Researcher: The binder covers a patch of strands, loops and neighbouring helices on an ADP-ribosyl-(dinitrogen reductase) hydrolase from Pseudomonadota.

The target sequence, possibly a single domain, is: MFISDDVLRKLKERHHVESHEVSECLNNREGKLLKDTRQQHCTVPETYWFIAQTKKARWLKVVLMFVDGDPHIKSAFEPNEEEFRIYRKYGE

The starting minibinder, our current lead, is: QSEKELKKKEYIGNKANLNFIFWLIFQLIKKNKKLAKKFKAESKKAIAEVNEGDDLEAIAEKYIKKFLNPKQAAEMRRKVKKALN

In silico complex, binder last:
Amino acid sequence: MFISDDVLRKLKERHHVESHEVSECLNNREGKLLKDTRQQHCTVPETYWFIAQTKKARWLKVVLMFVDGDPHIKSAFEPNEEEFRIYRKYGE
Amino acid sequence: QSEKELKKKEYIGNKANLNFIFWLIFQLIKKNKKLAKKFKAESKKAIAEVNEGDDLEAIAEKYIKKFLNPKQAAEMRRKVKKALN
């Protein structure tokens, strides 16, 4: 798992997410990876997302891409109700 | 996020899911340098060759049998089945 300094700052300051919480979600993922289809994010290399819980049962949406088989974290934050609905329908 | 784009099977990518499954396997074996090197070479090729119609559970099972001990394999089979079904 790789998180750049810029992404890590955003996770901590904007979303109050620590890197260990992202790692916990990666190891606890039980659903599928879905393609990130938001138009303003489609200009970057192909990214994916999933929803999972941390060890303390906090729900996070994690957005990532793969670089040489390693997940590079692009974002992580608490999902809204629509994101939960979509993930339950297509990712579980 | 557009729900109608997610309805297309092409938005649930086999390459991404296989990458994630192989990353989980790698976390279990990475301390064994010889085994990990062999796994990385083989898994990289498998990811490059996988198609959207391929049976990911069957592909993953091949690597689970080859690279994991029985206890690790049982755990990984449960994770794969959950993630793909």

What does that surface offer?

Modeller: The target presents hydrophobic side chains, including Leu26, Leu33, Tyr48 and Phe66, along with a loop from Arg29 to Lys35 that carries charges and accessible backbone groups. All structures and binding effects here are computed predictions rather than laboratory measurements.

Researcher: The first design combines Glu3Leu and Tyr11Trp. Glu3 forms salt bridges with target Arg85 and Lys89 and hydrogen-bonds to Tyr90, while Tyr11 pairs backbones with target Lys35. Do these edits weaken binding?

Modeller: No, predicted binding is essentially unchanged, so neither is kept. Leu3 makes no lasting contact. Trp11 keeps the backbone bond and rests against target Leu34, Ile86 and Tyr90. Gains and losses may cancel, or both may matter little.

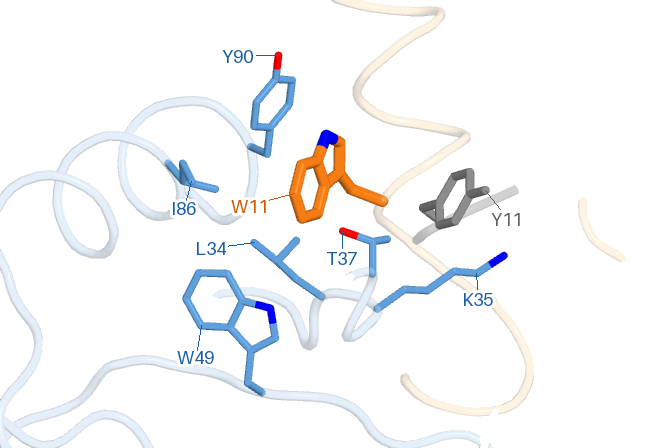
Tyr11Trp, with the old side chain gray, the new one orange, and target residues including Leu34, Ile86 and Tyr90 blue. Dashes in these pictures mark polar contacts in a single prediction; the text goes by what most predictions agree on, which may be fewer bonds.

Researcher: Binder Phe20, in helix 2, sits against target Leu26, Arg29, Leu33 and Phe66. Is the design with Phe20Tyr a worse binder than the current lead?

Modeller: No, it is predicted to bind about the same, and Phe20 stays. Tyrosine hydrogen-bonds to the backbone of target Leu26 but loses contact with Phe66. The aromatic ring common to both probably does most of the work.

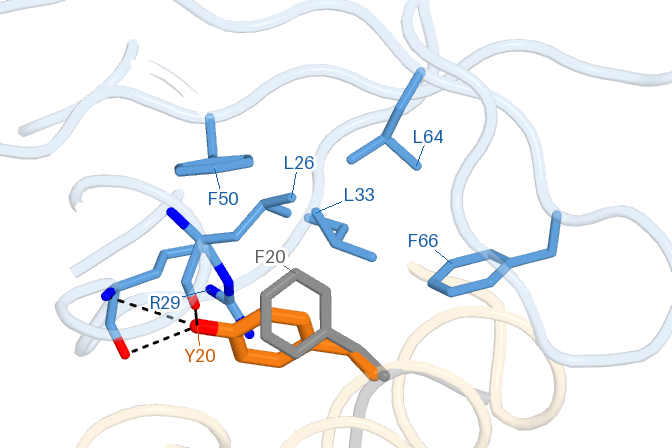
Phe20Tyr among target Leu26, Arg29, Leu33 and Phe66.

Researcher: Binder Lys7, in helix 1, leans on target Tyr90. Would binding be better or worse after Lys7Gly?

Modeller: Neither, it is expected to be similar, so the edit is left out. Glycine only grazes target Tyr90, suggesting that the lysine contact contributes little.

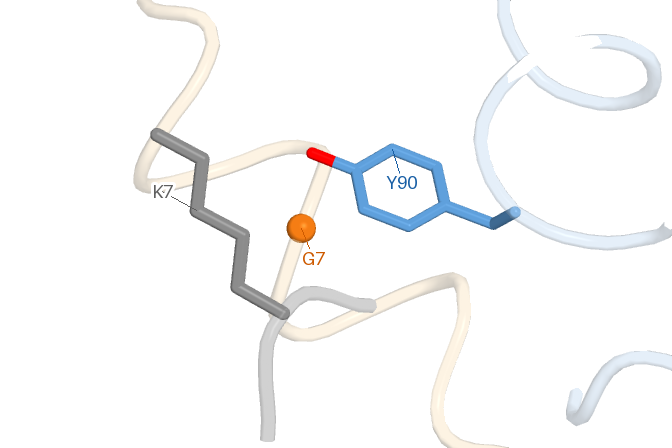
Lys7Gly beside target Tyr90.

Researcher: Binder Asn17, in helix 2, hydrogen-bonds to the backbone of target Leu33. Does Asn17Tyr make a weaker binder?

Modeller: Yes, weaker in the prediction, and the current lead stands. This design cannot be placed reliably on the target, so its contacts offer no explanation. A bulky ring may fit poorly where a small polar group meets the backbone.

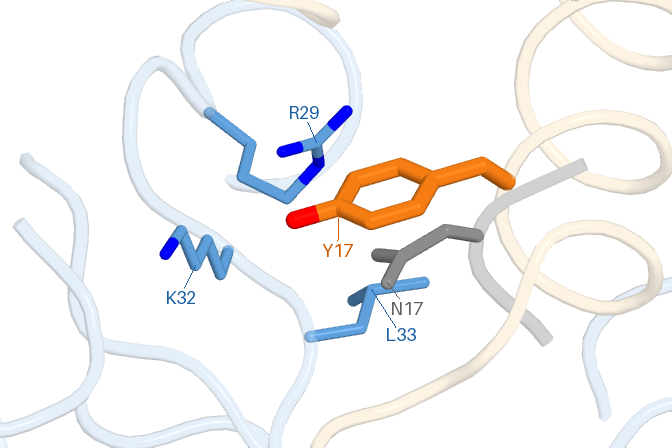
Asn17Tyr near target Arg29, Lys32 and Leu33.

Researcher: In binder helix 5, Lys79 brushes target Asn27, and Lys82 lies against target Glu30. With Lys79Arg and Lys82Met together, is binding worse than the current lead's?

Modeller: No, modelled binding is about the same, and neither edit carries forward. Arg79 hydrogen-bonds to the backbone of target Asn27, and Met82 still touches target Glu30. The added bond may gain little over bonding to water.

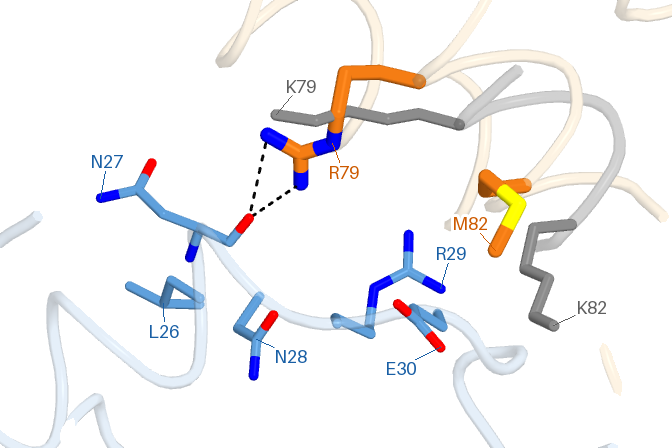
Lys79Arg and Lys82Met along the target stretch from Leu26 to Glu30.

Researcher: Binder Trp23, in helix 2, contacts target Leu26 and Pro71. Would Trp23Asn bind better or worse?

Modeller: Far worse, by the prediction, so Trp23 stays. No dependable binding arrangement emerges, but a small polar amide presumably cannot replace a broad ring over those nonpolar residues.

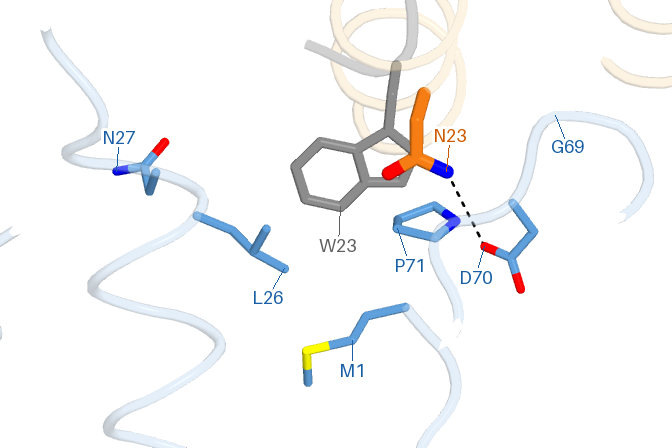
Trp23Asn with target Leu26, Asp70 and Pro71.

Researcher: Back at binder Asn17, with its bond to the target's Leu33 backbone, does Asn17Glu weaken binding?

Modeller: No, predicted binding is much stronger, and this becomes the current lead. Glu17 retains a hydrogen bond to that backbone, packs against target Leu33 and forms a salt bridge with Arg29. Its length and negative charge seem to let it engage both partners at once.

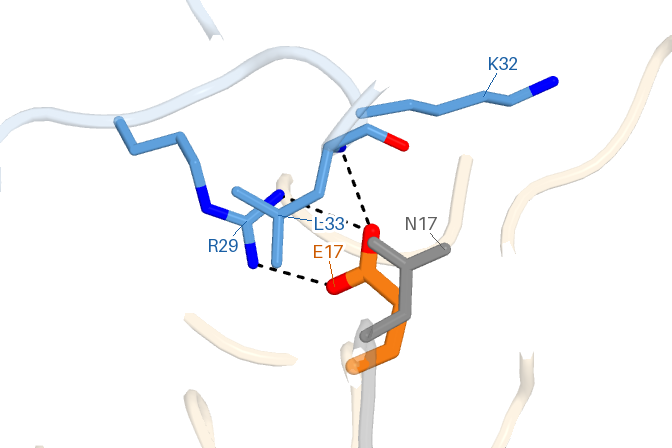
Asn17Glu near target Arg29, Lys32 and Leu33.

Researcher: Binder Phe20 also touches target Arg29, besides Leu26, Leu33 and Phe66. Is Phe20Asp a worse binder than the current lead?

Modeller: Yes, it is computed to bind far worse and is set aside. Asp20 forms a salt bridge with target Arg29 while binder Glu17 loses its own, and the ring's contacts with target Leu26 and Phe66 disappear. The design apparently gives up hydrophobic packing merely to relocate a charge pair.

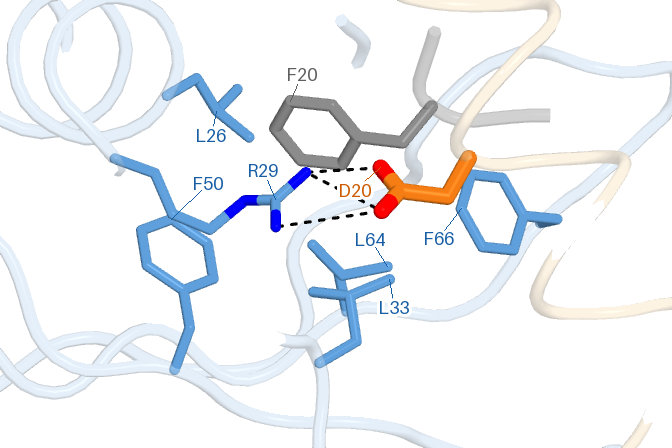
Phe20Asp among target Leu26, Arg29, Leu33 and Phe66.

Researcher: Binder Ser2, in helix 1, hydrogen-bonds through its backbone to target Thr37, and Glu17 holds target Arg29 and Leu33. Would Ser2Gln plus Glu17Asp bind better or worse?

Modeller: The prediction is far worse, so both are dropped. Gln2 touches target Arg38, while Asp17 loses the salt bridge and hydrogen bond and scarcely reaches target Leu33. Aspartate has the same charge but is probably too short, though the two edits are not separated here.

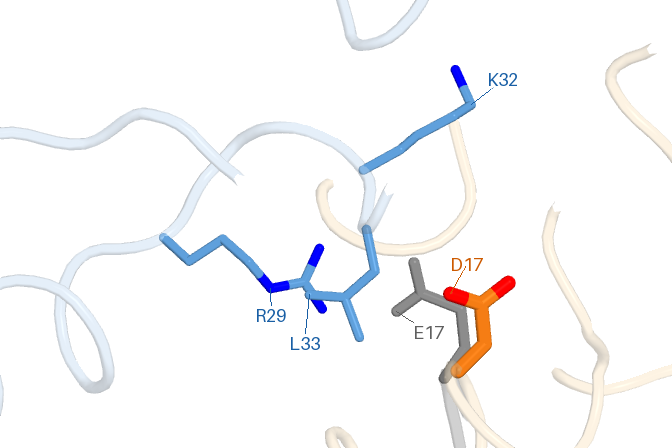
Glu17Asp near target Arg29, Lys32 and Leu33.

Researcher: Binder Ala83, in helix 5, has only glancing contact with target Arg29, Glu30 and Lys32. Does Ala83Tyr make a weaker binder?

Modeller: No, a much stronger one in the prediction, and it becomes the current lead. Tyr83 lies against target Arg29 and Gly31 and hydrogen-bonds to the Arg29 backbone. The larger side chain likely covers loop surface that alanine leaves open.

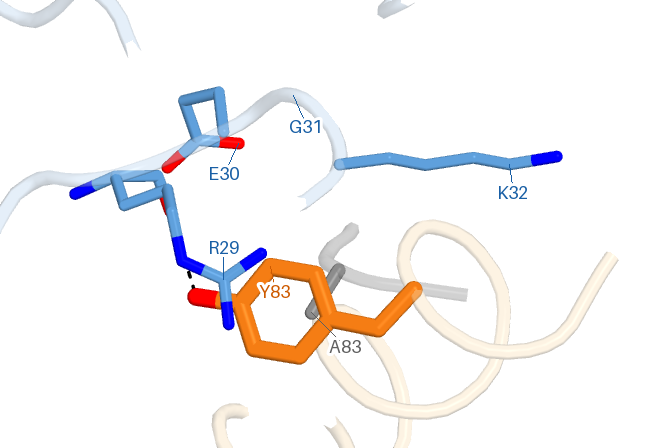
Ala83Tyr beside target Arg29, Glu30, Gly31 and Lys32.

Researcher: In this design, binder Phe20 still meets target Leu26, Arg29, Leu33 and Phe66. Is binding worse than the current lead's if Phe20Tyr is made here?

Modeller: No, it is expected to be about the same, so Phe20 remains. Tyr20 keeps those contacts and again bonds to the target's Leu26 backbone. That bond may only repay the cost of taking the hydroxyl out of water.

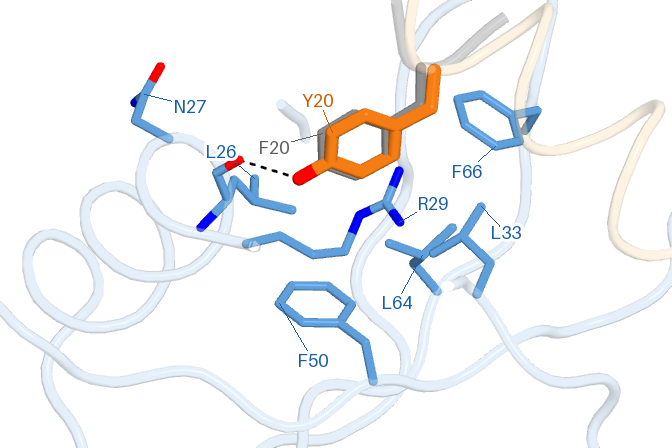
Phe20Tyr with target Leu26, Asn27, Arg29, Leu33 and Phe66.

Researcher: Binder Tyr83 covers target Arg29 and Gly31. Would Tyr83Lys bind better or worse?

Modeller: Far worse, as modelled, and it is not kept. Lys83 still bonds to the backbone of target Arg29 but brings a positive charge close to that arginine. The binder shifts, and its Glu17 loses hold of target Leu33. Repulsion is a plausible cause.

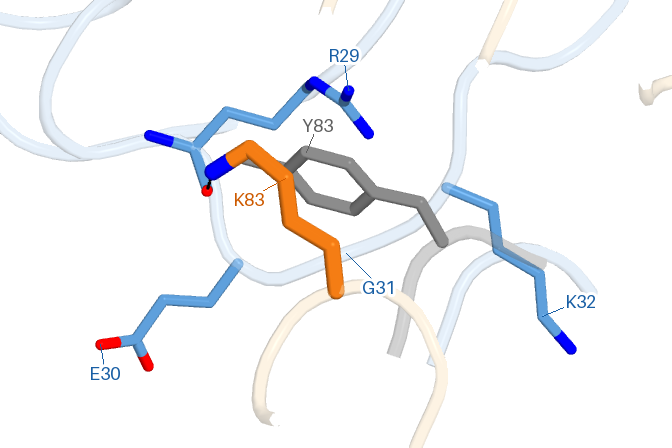
Tyr83Lys beside target Arg29, Glu30, Gly31 and Lys32.

Researcher: Binder Ile12, in a loop, now just skims target Glu46 and Tyr48, while Tyr83 rests on target Arg29 and Gly31. Do Ile12Asp and Tyr83Gln together weaken binding?

Modeller: Yes, predicted binding is much weaker, so the current lead stands. Asp12 puts a negative charge near target Glu46. Gln83 hydrogen-bonds to target Arg29 and the backbones of Glu30 and Gly31, but lacks the ring's packing. Repulsion, lost packing or both could be responsible.

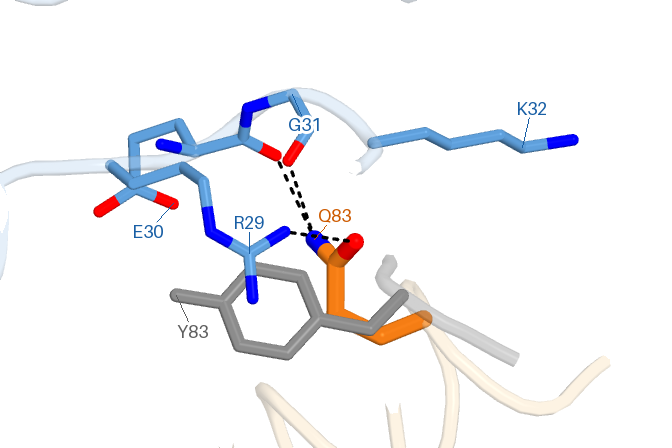
Tyr83Gln beside target Arg29, Glu30, Gly31 and Lys32.

Researcher: Tyr83Met replaces that same ring, with its packing and its bond to the target's Arg29 backbone. Is this a worse binder than the current lead?

Modeller: No, computed binding is about the same, and Tyr83 stays. The binder shifts, and Met83 lies against target Arg29 without the hydrogen bond. This suggests that uncharged bulk matters more than the bond, although contacts regained by binder Glu3 may also compensate.

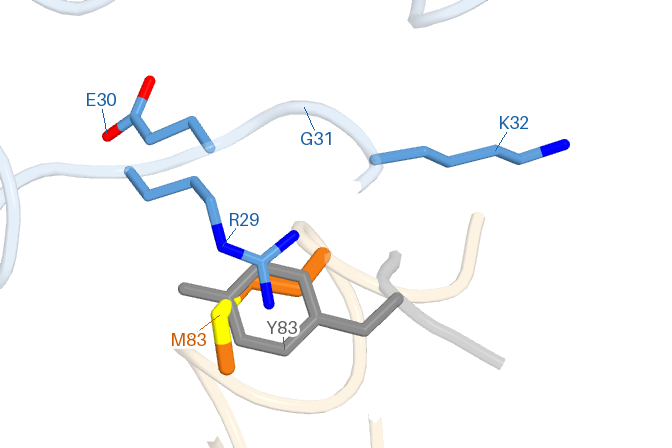
Tyr83Met beside target Arg29, Glu30, Gly31 and Lys32.

Researcher: Binder Glu17 pairs with target Arg29 and bonds to the Leu33 backbone. Would Glu17Arg bind better or worse?

Modeller: It is predicted to bind far worse, so Glu17 is retained. Arg17 finds no stable partner and the binder moves. Reversing the charge probably turns attraction to target Arg29 into repulsion.

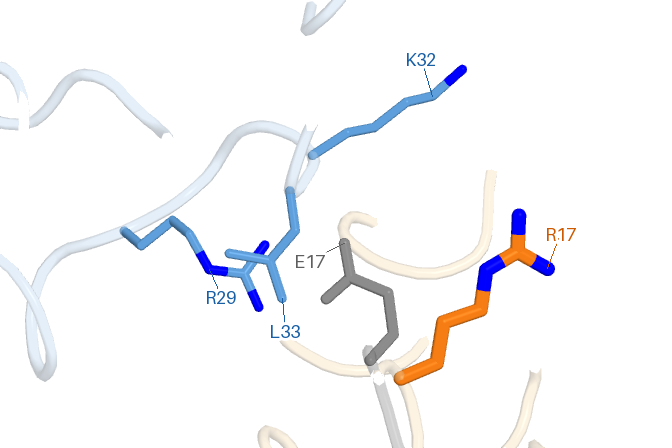
Glu17Arg near target Arg29, Lys32 and Leu33.

Researcher: Binder Glu10, in helix 1, has no persistent target contact, and Ile12 only brushes target Glu46 and Tyr48. Do Glu10Ile and Ile12Ala make a weaker binder?

Modeller: No, a stronger one in the prediction, and both enter the current lead. Ile10 pairs backbones with target Lys35 and touches Tyr90. Ala12 pairs backbones with target Leu33 and nestles against it and Tyr48. Together they may let this segment lie along the target loop like a strand, but neither can be credited alone.

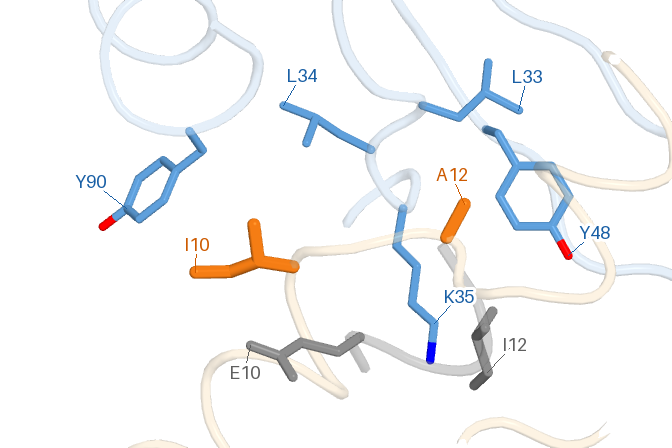
Glu10Ile and Ile12Ala, with the old binder laid onto the new pose, near target Leu33, Lys35, Tyr48 and Tyr90.

Researcher: Which design ranks best overall?

Modeller: The one carrying Glu10Ile, Ile12Ala, Asn17Glu and Ala83Tyr. It is predicted to bind far better than the start, with a confidently modelled interface.

Its sequence is: QSEKELKKKIYAGNKAELNFIFWLIFQLIKKNKKLAKKFKAESKKAIAEVNEGDDLEAIAEKYIKKFLNPKQAAEMRRKVKKYLN

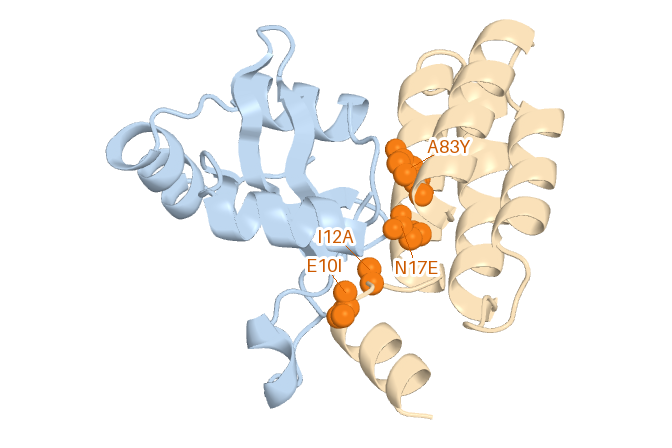
The whole final complex, target pale blue and binder pale orange, with side chains that differ from the start as orange spheres.

Researcher: What does this target want from a binder?

Modeller: The predictions favor an aromatic core on binder helix 2, with phenylalanine or tyrosine at position 20 against target Leu26, Leu33 and Phe66, and tryptophan at 23 over target Leu26 and Pro71. Around target Arg29, they favor glutamate at binder position 17, for its charge and reach, and a large uncharged side chain at 83, either tyrosine or methionine. They also favor binder Ile10 and Ala12 together, pairing backbones with the target loop.

They disfavor small polar replacements for the core rings, tyrosine or arginine at binder position 17, and lysine at 83. Aspartate at 12 or 17 and glutamine at 83 also look unfavorable, though each appears only in a paired edit. An extra hydrogen bond alone tends to change predicted binding little, and a new salt bridge does not make up for lost core packing.